# Mutating a minibinder against a Patulibacter NhaA-type Na+/H+ antiporter

The binder covered a surface formed by two stretches of the target, an NhaA-type Na+/H+ antiporter from Patulibacter. One stretch ran from a loop into a helix and displayed a leucine and two arginines. The other ran from a helix into a loop and displayed a leucine among small alanine, serine and glycine residues. All structures and outcomes described here were predicted by computation, and none was verified by measurement.

Target sequence, possibly a single domain of the protein: MDPAGTRPGAIRPDDHACGPLDGPPVVLYGDATCPRCQDATRFLRAAPVRLVWRHLVLRARGPRPRALAGALEAAARQDAFWPFLDRLLADPGRQDDPDLWALARELGLDVERFERDRRDEAATARIDADLADGLSAGASGTPAIVVAGGVDHGIPDEAWIQALLAERAT

Starting minibinder, 70 residues long: SLAEFMRFAQQIRANPHAHPRENLERLEREYKELNAEMVEEGSSEEDIDELNIEYGDVAQILEFLIKEAQ

Folding the sequences together gives this model.
Amino acid sequence: MDPAGTRPGAIRPDDHACGPLDGPPVVLYGDATCPRCQDATRFLRAAPVRLVWRHLVLRARGPRPRALAGALEAAARQDAFWPFLDRLLADPGRQDDPDLWALARELGLDVERFERDRRDEAATARIDADLADGLSAGASGTPAIVVAGGVDHGIPDEAWIQALLAERAT
Amino acid sequence: SLAEFMRFAQQIRANPHAHPRENLERLEREYKELNAEMVEEGSSEEDIDELNIEYGDVAQILEFLIKEAQ
């Protein structure tokens, strides 16, 4: 029963997080093929928030979103989640397997380990768990942005950030 | 029509817990009818892809919620 003691979108110790530890938590459910997720992530990365990325891989969009989510999990195991994600979002035309291997190499990752890790059971389980969590939290598309007050769909703007920050000041 | 289908799908997205079984059954019926009509009429691949993706996304959401409620 979620309303009694567990809030959807609460940050977990194993989340892929960036930004100040004391910033307001902001959870983005997205997929790396989504151009609107690029805009939302770029904006939120520049804001004073504790940003978390969770995967929202919907099957009707083909196999690429899952492949990229797996690549991100593999990069995360080599401490490169955010640099890898930033590159995927910045260049949506370069997201095929050879591009992923090249990116892993450019970031200094062990490419053979990356290739094994991105399709393994742990990556799959994480991707599936993130989807279930997002849908339970009310995500109905990408990006879905979850904060303490609920779920927003779309790209946040400066007014949205200022309203979030103002709530903490009271 | 495609516009009517998209409006129904958006209503589901705004409140997916409301009547998920009934909504899924209607969504599937309307999808099959509209897809068949669009293919027969020679609608663009882009429009048919848009329909298929919207149906698939919303159906997946409803299927999840139906199973979660069991």
């Amino acid at each position: 029963m979620d309303p009694a003691g567990t809030r959807p979108g609460a940050i977990r110790p194993d989340d892929h997080a960036c930004g100040p530890l004391d910033g307001p938590p902001v959870v983005l459910y997205g997929d790396a093929t989504c151009p609107r997720c690029q805009d939302a992530t770029r904006f939120l990365r520049a804001a004073p928030v504790r940003l978390v990325w969770r995967h929202l891989v919907l099957r009707a969009r083909g196999p690429r979103p899952r492949a990229l989510a797996g690549a991100l999990e593999a990069a995360a195991r080599q401490d490169a989640f955010w640099p890898f994600l930033d590159r995927l979002l910045a260049d949506p035309g370069r997201q095929d397997d050879p591009d992923l291997w090249a990116l892993a190499r450019e970031l200094g990752l062990d490419v053979e380990r990356f290739e094994r890790d991105r399709r393994d059971e742990a990556a799959t389980a994480r991707i599936d768990a993130d989807l279930a969590d997002g849908l339970s939290a009310g995500a109905s598309g990408t990006p879905a942005i979850v904060v303490a007050g609920g779920v927003d769909h779309g790209i946040p703007d400066e007014a949205w950030i200022q309203a979030l920050l103002a709530e903490r000041a009271t | 029509s495609l516009a009517e289908f998209m409006r129904f799908a958006q209503q589901i997205r705004a409140n997916p817990h409301a009547h998920p079984r009934e909504n899924l059954e209607r969504l599937e019926r309307e999808y099959k009818e509209l897809n068949a009509e669009m293919v027969e009429e020679g609608s663009s691949e882009e429009d048919i892809d848009e329909l298929n993706i919207e149906y698939g996304d919303v159906a997946q959401i409803l299927e999840f919620l139906i199973k979660e409620a069991q």

Each design was made from the best one so far, called the baseline, and compared with it. Mutated positions always belong to the binder.

## 1. F to H at position 64

F64, on the binder's third helix, rested against target A132, L135 and S136. With histidine there, the design was about level by the score, and the starting sequence remained the baseline.

H64 still packed against target A132 and L135, and it formed hydrogen bonds to S136 and the A132 backbone. These polar contacts may have made up for a smaller, less hydrophobic ring.

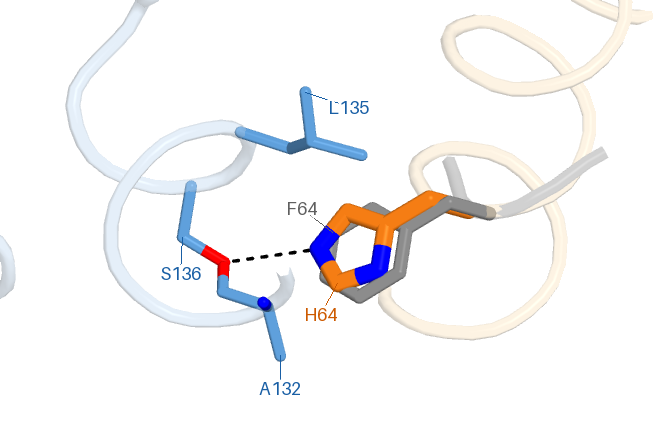
F to H at position 64, with the old side chain in gray, the new one in orange and target A132, L135 and S136 in blue. Throughout, dashed lines are the polar contacts of just the one model drawn; the text counts only contacts that most of the models share.

## 2. L to A at position 51 and Q to E at position 60

Both positions lay on the third helix. L51 had no steady target contact, while Q60 packed against target L58 and R59 and hydrogen-bonded to the R59 backbone. The design was superior by the score and became the baseline.

E60 kept the glutamine's contacts and added a salt bridge to target R59, and binder I61 now reached target L58. Since A51 made no steady contact either, the charge pairing was the likelier cause, although neither mutation was tested alone.

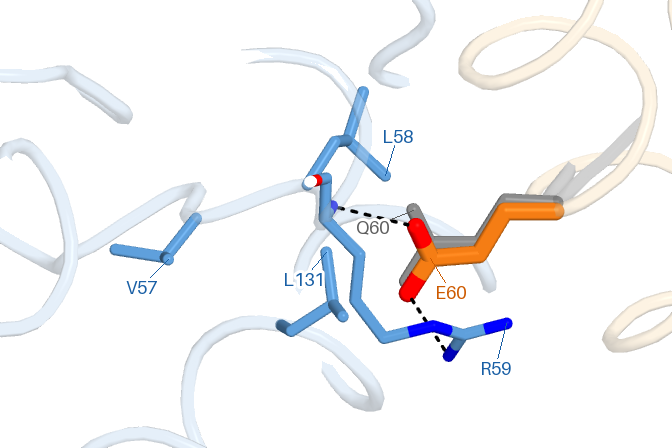
Q to E at position 60, beside target V57, L58, R59 and L131.

## 3. R to H at position 13 and F to W at position 64

R13, on the first helix, packed against target S140 and shared hydrogen bonds with it that involved both residues' backbones. F64 covered target A132, L135 and S136. By the score, this pair was far inferior, and it was discarded.

The binder could not be placed reliably. Histidine may have been too short or tryptophan too bulky, but their effects could not be separated.

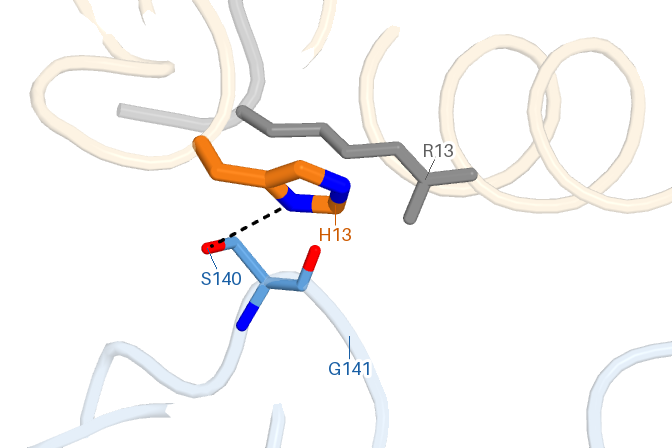
R to H at position 13, near target S140 and G141.

## 4. E to A at position 60 and I to Y at position 61

E60 lay against target L58 and paired with R59, and its neighbor I61 touched target L58 and S140. The result was far inferior by the score, so the baseline stood.

No dependable model of the complex emerged. Alanine could not have kept the salt bridge, and tyrosine may have crowded the interface; either could have been responsible.

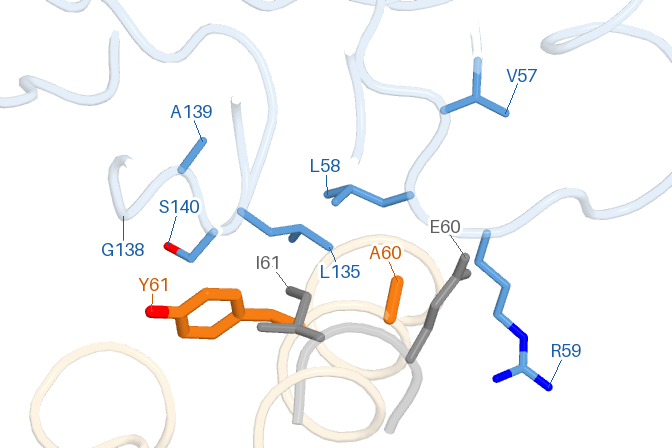
E to A at position 60 and I to Y at position 61, with target L58, R59, L135 and S140.

## 5. R to Q at position 13

This mutation replaced the arginine that packed against and hydrogen-bonded to target S140. Glutamine proved inferior by the score, and arginine stayed.

Q13 made the same kinds of contact with target S140. Elsewhere, binder D57 gained packing against target R61, while binder I61 lost target L58. These contacts did not clearly explain the decline, though arginine's length or charge may have mattered.

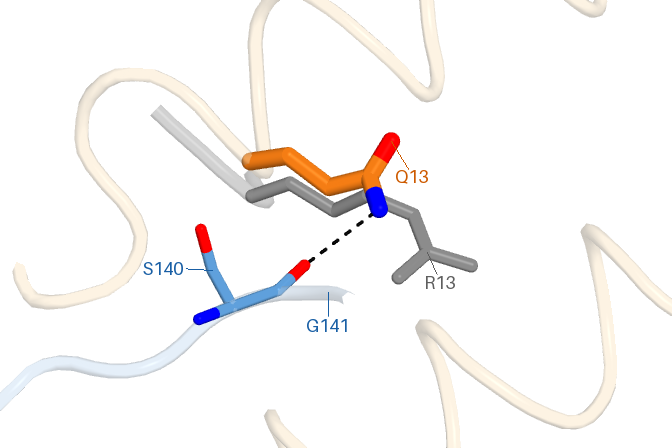
R to Q at position 13, near target S140 and G141.

## 6. R to H at position 13 and F to Y at position 64

In the baseline, R13 held target S140, and F64 sat on the target helix at A132, L135 and S136. The design was far inferior by the score and was dropped.

Its position on the target was uncertain. Sharing H13 with design 3 cast suspicion on the histidine, but tyrosine's added hydroxyl could also have contributed.

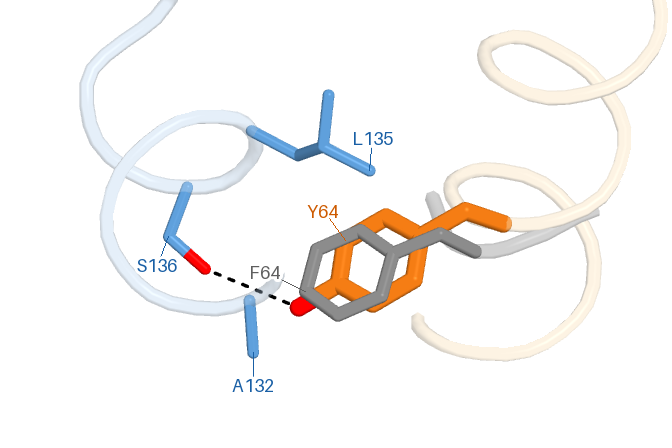
F to Y at position 64, facing target A132, L135 and S136.

## 7. R to W at position 13

Here a broad aromatic ring replaced the flexible arginine at target S140. By the score, tryptophan was far inferior, leaving the baseline unchanged.

The prediction gave no trustworthy arrangement from which to read contacts. This time the loss traced to position 13 alone, perhaps because a rigid ring fitted poorly against the target loop.

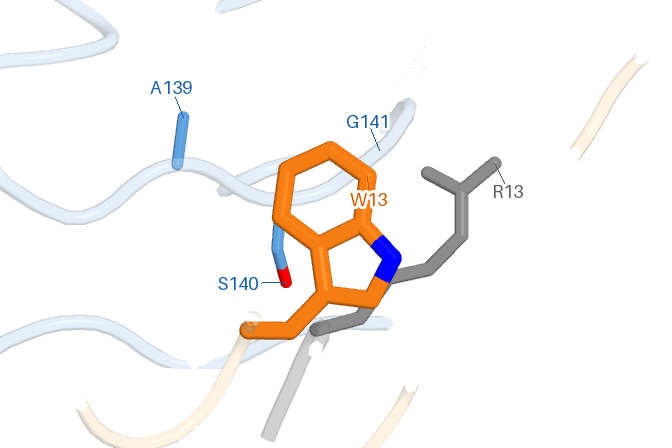
R to W at position 13, beside target A139, S140 and G141.

## 8. E to K at position 60 and I to L at position 61

E60 formed a salt bridge with target R59, and I61 packed against target L58 and S140. The combination came out far inferior by the score and was not kept.

The binder found no convincing placement. Lysine would have brought a positive charge close to target R59, making repulsion plausible, although leucine's different branching could not be excluded.

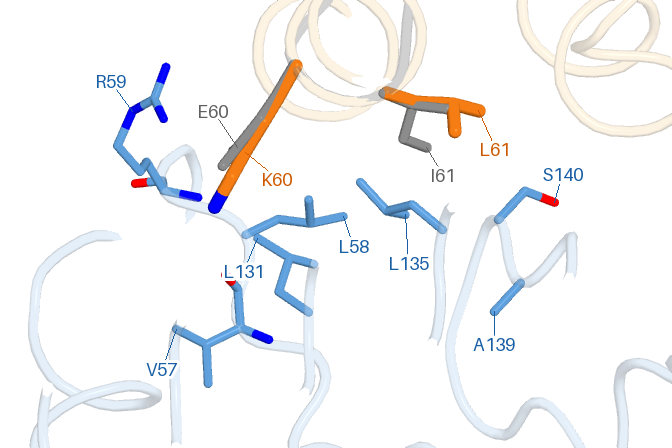
E to K at position 60 and I to L at position 61, laid onto the baseline's pose beside target L58, R59, L135 and S140.

## 9. E to N at position 60 and L to V at position 65

E60 engaged target L58 and R59, whereas L65, farther along the third helix, only grazed target L135. This design was far inferior by the score, and both mutations were set aside.

Its contacts could not be assigned with confidence. Asparagine, shorter than glutamate and uncharged, may have failed to hold target R59; valine, which tends to disfavor helices, may have added a cost.

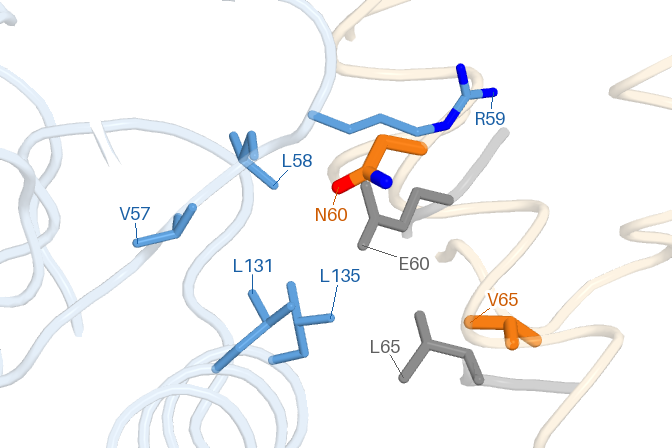
E to N at position 60 and L to V at position 65, with target L58, R59 and L135.

## 10. P to I at position 16

P16, in a binder loop, made only glancing contact with target S140. Isoleucine was superior by the score and joined the baseline.

I16 packed against target S140. Binder H17 also gained contact with target G138, and binder I61 with target L135. The branched side chain probably filled space that proline had left open, and removing proline's backbone constraint may have let the loop settle.

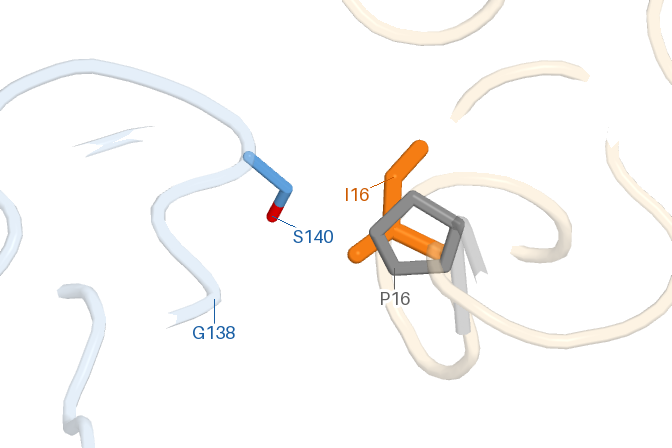
P to I at position 16, next to target G138 and S140.

## 11. I to F at position 16

The newly introduced I16 lay against target S140. Enlarging it to phenylalanine gave a design far inferior by the score, so isoleucine was retained.

F16 still touched target S140, but binder R13 lost its backbone hydrogen bond to that serine, and binder H17 lost target G138. The larger ring seemed to keep its own contact at its neighbors' expense.

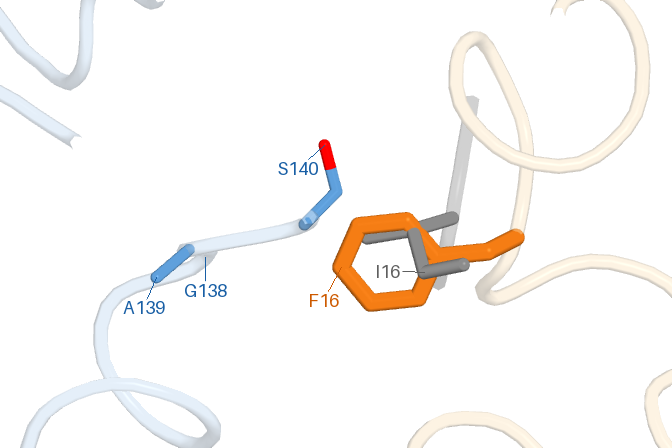
I to F at position 16, next to target G138, A139 and S140.

## 12. F to H at position 64 and E to D at position 68

In this baseline, F64 packed against target A132 and L135, and E68, near the end of the third helix, hydrogen-bonded to target S136. The pair was inferior by the score and was not adopted.

H64 kept the packing and bonded to the target A132 backbone, and both new residues bonded to target S136. The contacts thus offered no clear explanation. H64 alone had been neutral, but on an earlier baseline.

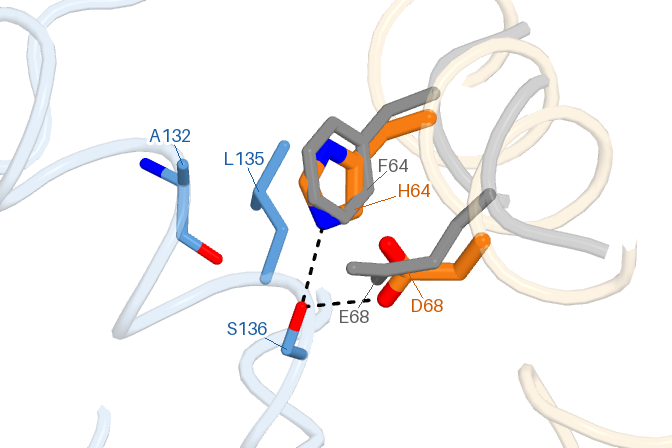
F to H at position 64 and E to D at position 68, with target A132, L135 and S136.

## 13. I to V at position 53 and E to L at position 68

I53, on the third helix, brushed target A60 and R61, while E68 bonded to target S136. By the score, the design was comparable to the baseline, which stayed in place.

V53 remained marginal, L68 only skimmed target S136, and binder H17 lost target G138. The hydrogen bond from position 68 therefore appeared dispensable.

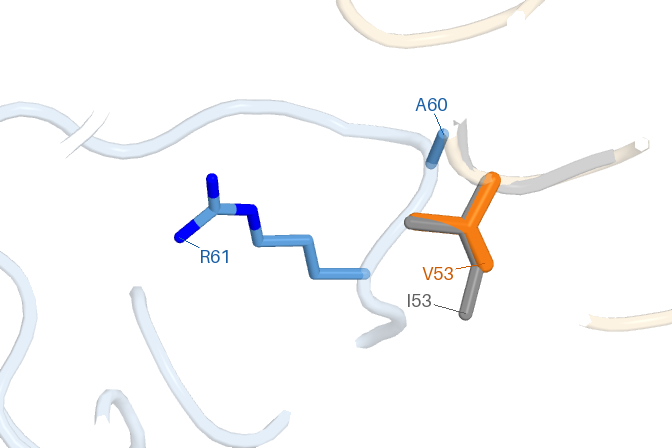
I to V at position 53, near target A60 and R61.

## 14. I to T at position 61 and E to I at position 68

I61 packed against target L135 and S140, and E68 supplied its hydrogen bond to target S136. The outcome was roughly a tie by the score, and neither mutation was carried forward.

T61 kept that packing, reached target G138 and bonded to the A139 backbone, while I68 hardly met target S136. Binder I16 shifted from target S140 to G138, and binder I53 and F64 gained target R61 and S136, respectively. However, binder R13 lost its backbone hydrogen bond and H17 its packing, so gains and losses may have canceled.

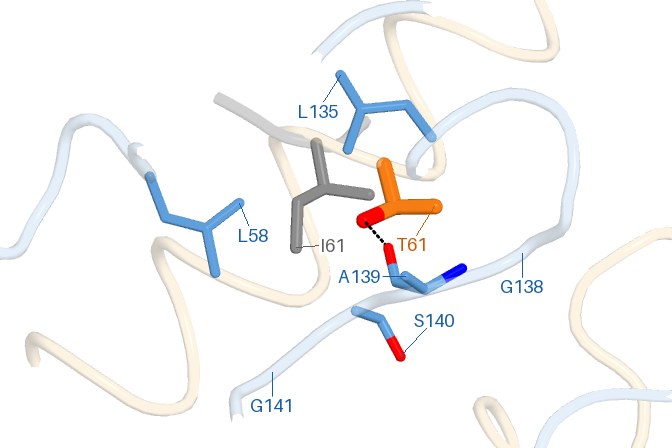
I to T at position 61, among target L135, G138, A139 and S140.

## 15. H to P at position 17 and D to M at position 57

The loop residue H17 touched target G138. D57, on the third helix, packed against target L58 and formed a salt bridge with target R61. Together the mutations were inferior by the score, and the baseline held.

P17 made no steady contact. M57 packed against target L58, A60 and R61, and binder E60 gained a bond to the target A60 backbone. However, the salt bridges from binder positions 57 and 63 disappeared, as did binder R13's backbone hydrogen bond. The added contacts apparently did not repay these losses.

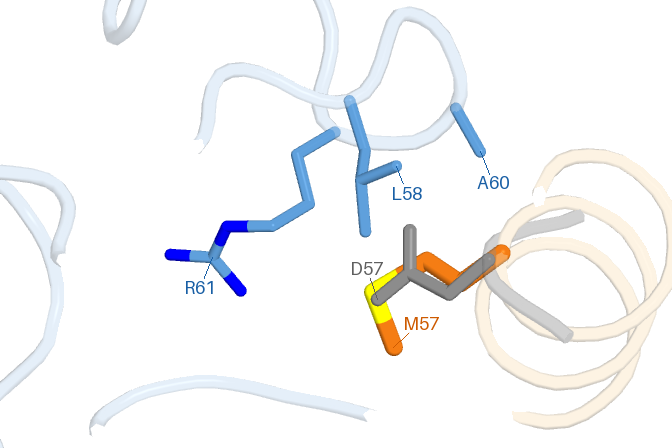
D to M at position 57, facing target L58, A60 and R61.

## 16. R to L at position 13

R13 provided both packing and hydrogen bonds at target S140. The leucine design was far inferior by the score and was rejected.

L13 kept only the packing, and binder I16, H17 and I61 lost target S140, G138 and L135, respectively, although binder F64 gained target S136. Arginine probably helped seat this whole region. Glutamine, which had preserved the hydrogen bonds, had cost less.

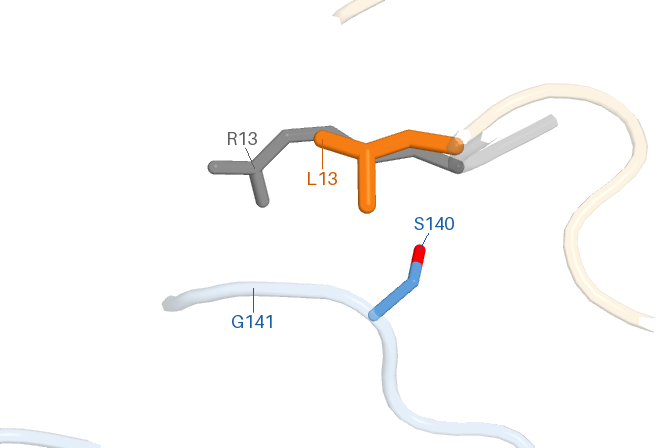
R to L at position 13, near target S140 and G141.

## 17. H to S at position 17 and L to H at position 65

H17 rested on target G138, and L65 lightly touched target L135. By the score this design was superior, and both mutations entered the baseline.

S17 had no steady target contact and H65 stayed at the fringe of target L135, while binder F64 regained packing against target S136. The contacts explained little of the gain. A subtle adjustment of the loop or helix was possible, but neither mutation could be credited alone.

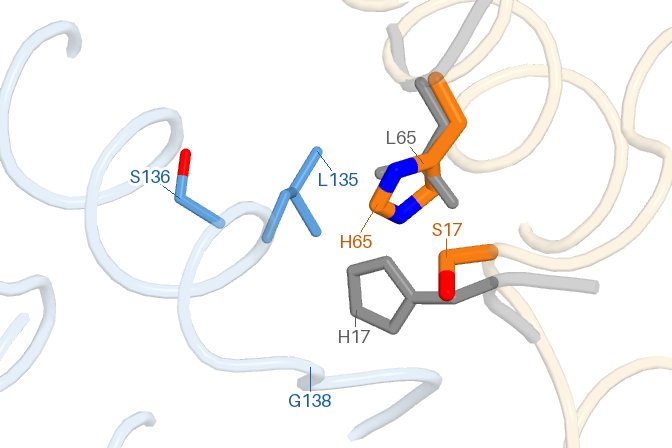
H to S at position 17 and L to H at position 65, with target L135, S136 and G138.

## 18. E to W at position 60 and F to I at position 64

E60 held target L58 and R59, and F64 spanned target A132, L135 and S136. Replacing both left the design far inferior by the score, and it went no further.

No reliable binding arrangement was predicted. Removing the carboxylate and the flat phenyl ring may have disturbed both target stretches at once.

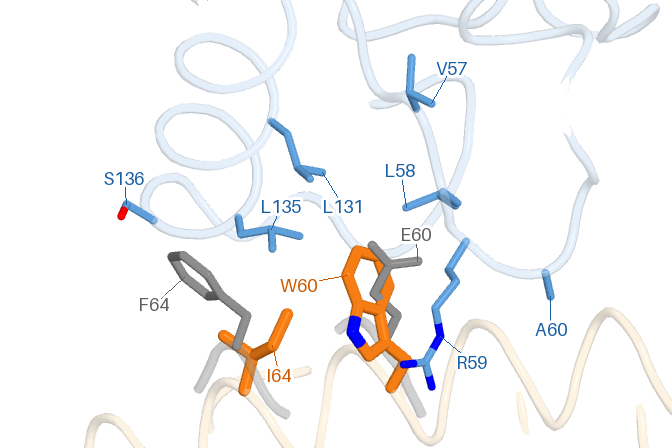
E to W at position 60 and F to I at position 64, with target L58, R59, L135 and S136.

## 19. E to L at position 60

E60 packed against target L58 and R59, bonded to the R59 backbone and paired with its charge. Leucine was far inferior by the score, so glutamate remained.

L60 retained only packing against target R59, and binder E63 also lost its salt bridge to that arginine. This single mutation suggested that the site needed a polar tip, which both glutamate and the original glutamine had offered.

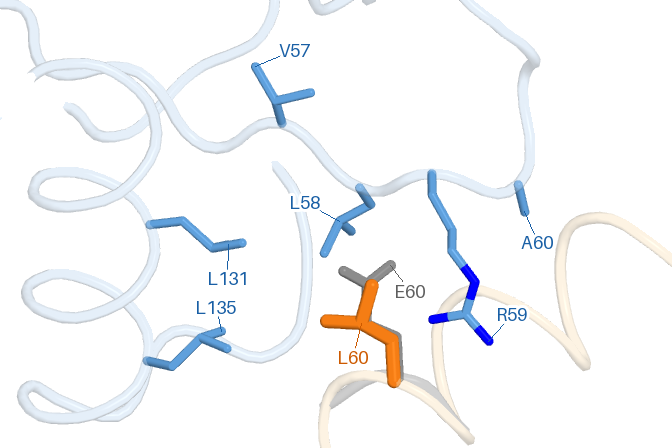
E to L at position 60, beside target V57, L58, R59 and A60.

## The final design and what the predictions favored

The best overall was design 17: SLAEFMRFAQQIRANISAHPRENLERLEREYKELNAEMVEEGSSEEDIDEANIEYGDVAEILEFHIKEAQ

It carried L to A at position 51, Q to E at position 60, P to I at position 16, H to S at position 17 and L to H at position 65. It was far superior to the start by the score, and its interface was predicted with confidence.

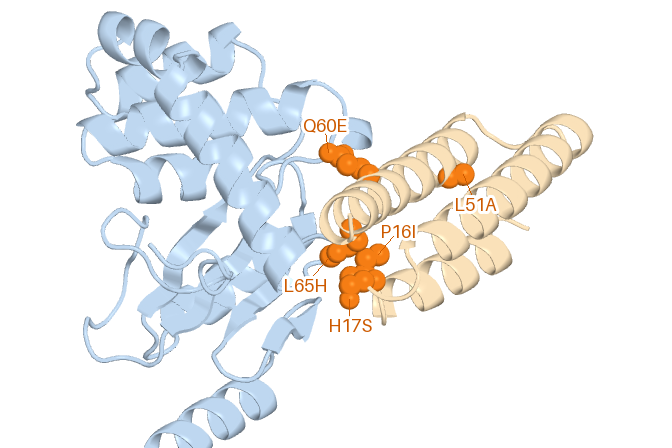
The final complex, with the target in pale blue, the binder in pale orange and the side chains that differ from the start as orange spheres.

Opposite the target's arginines, the predictions favored acidic side chains: binder E60 and E63 for target R59, and binder D57 for target R61. At target S140 they favored arginine at binder position 13, supported by a medium-sized hydrophobic residue, isoleucine, at 16. Binder I61 bridged target L58, L135 and S140, while binder F64 covered target A132, L135 and S136. Histidine at 64 was tolerated in the starting design, as was threonine at 61 in a paired mutation, and positions 53 and 68 appeared permissive.

The predictions argued against replacing binder R13, putting a bulky ring at position 16, or exchanging the polar contacts at position 60 for hydrophobic packing alone. Every design that gave up binder R13 or E60 was inferior by the score, making these the residues to preserve first.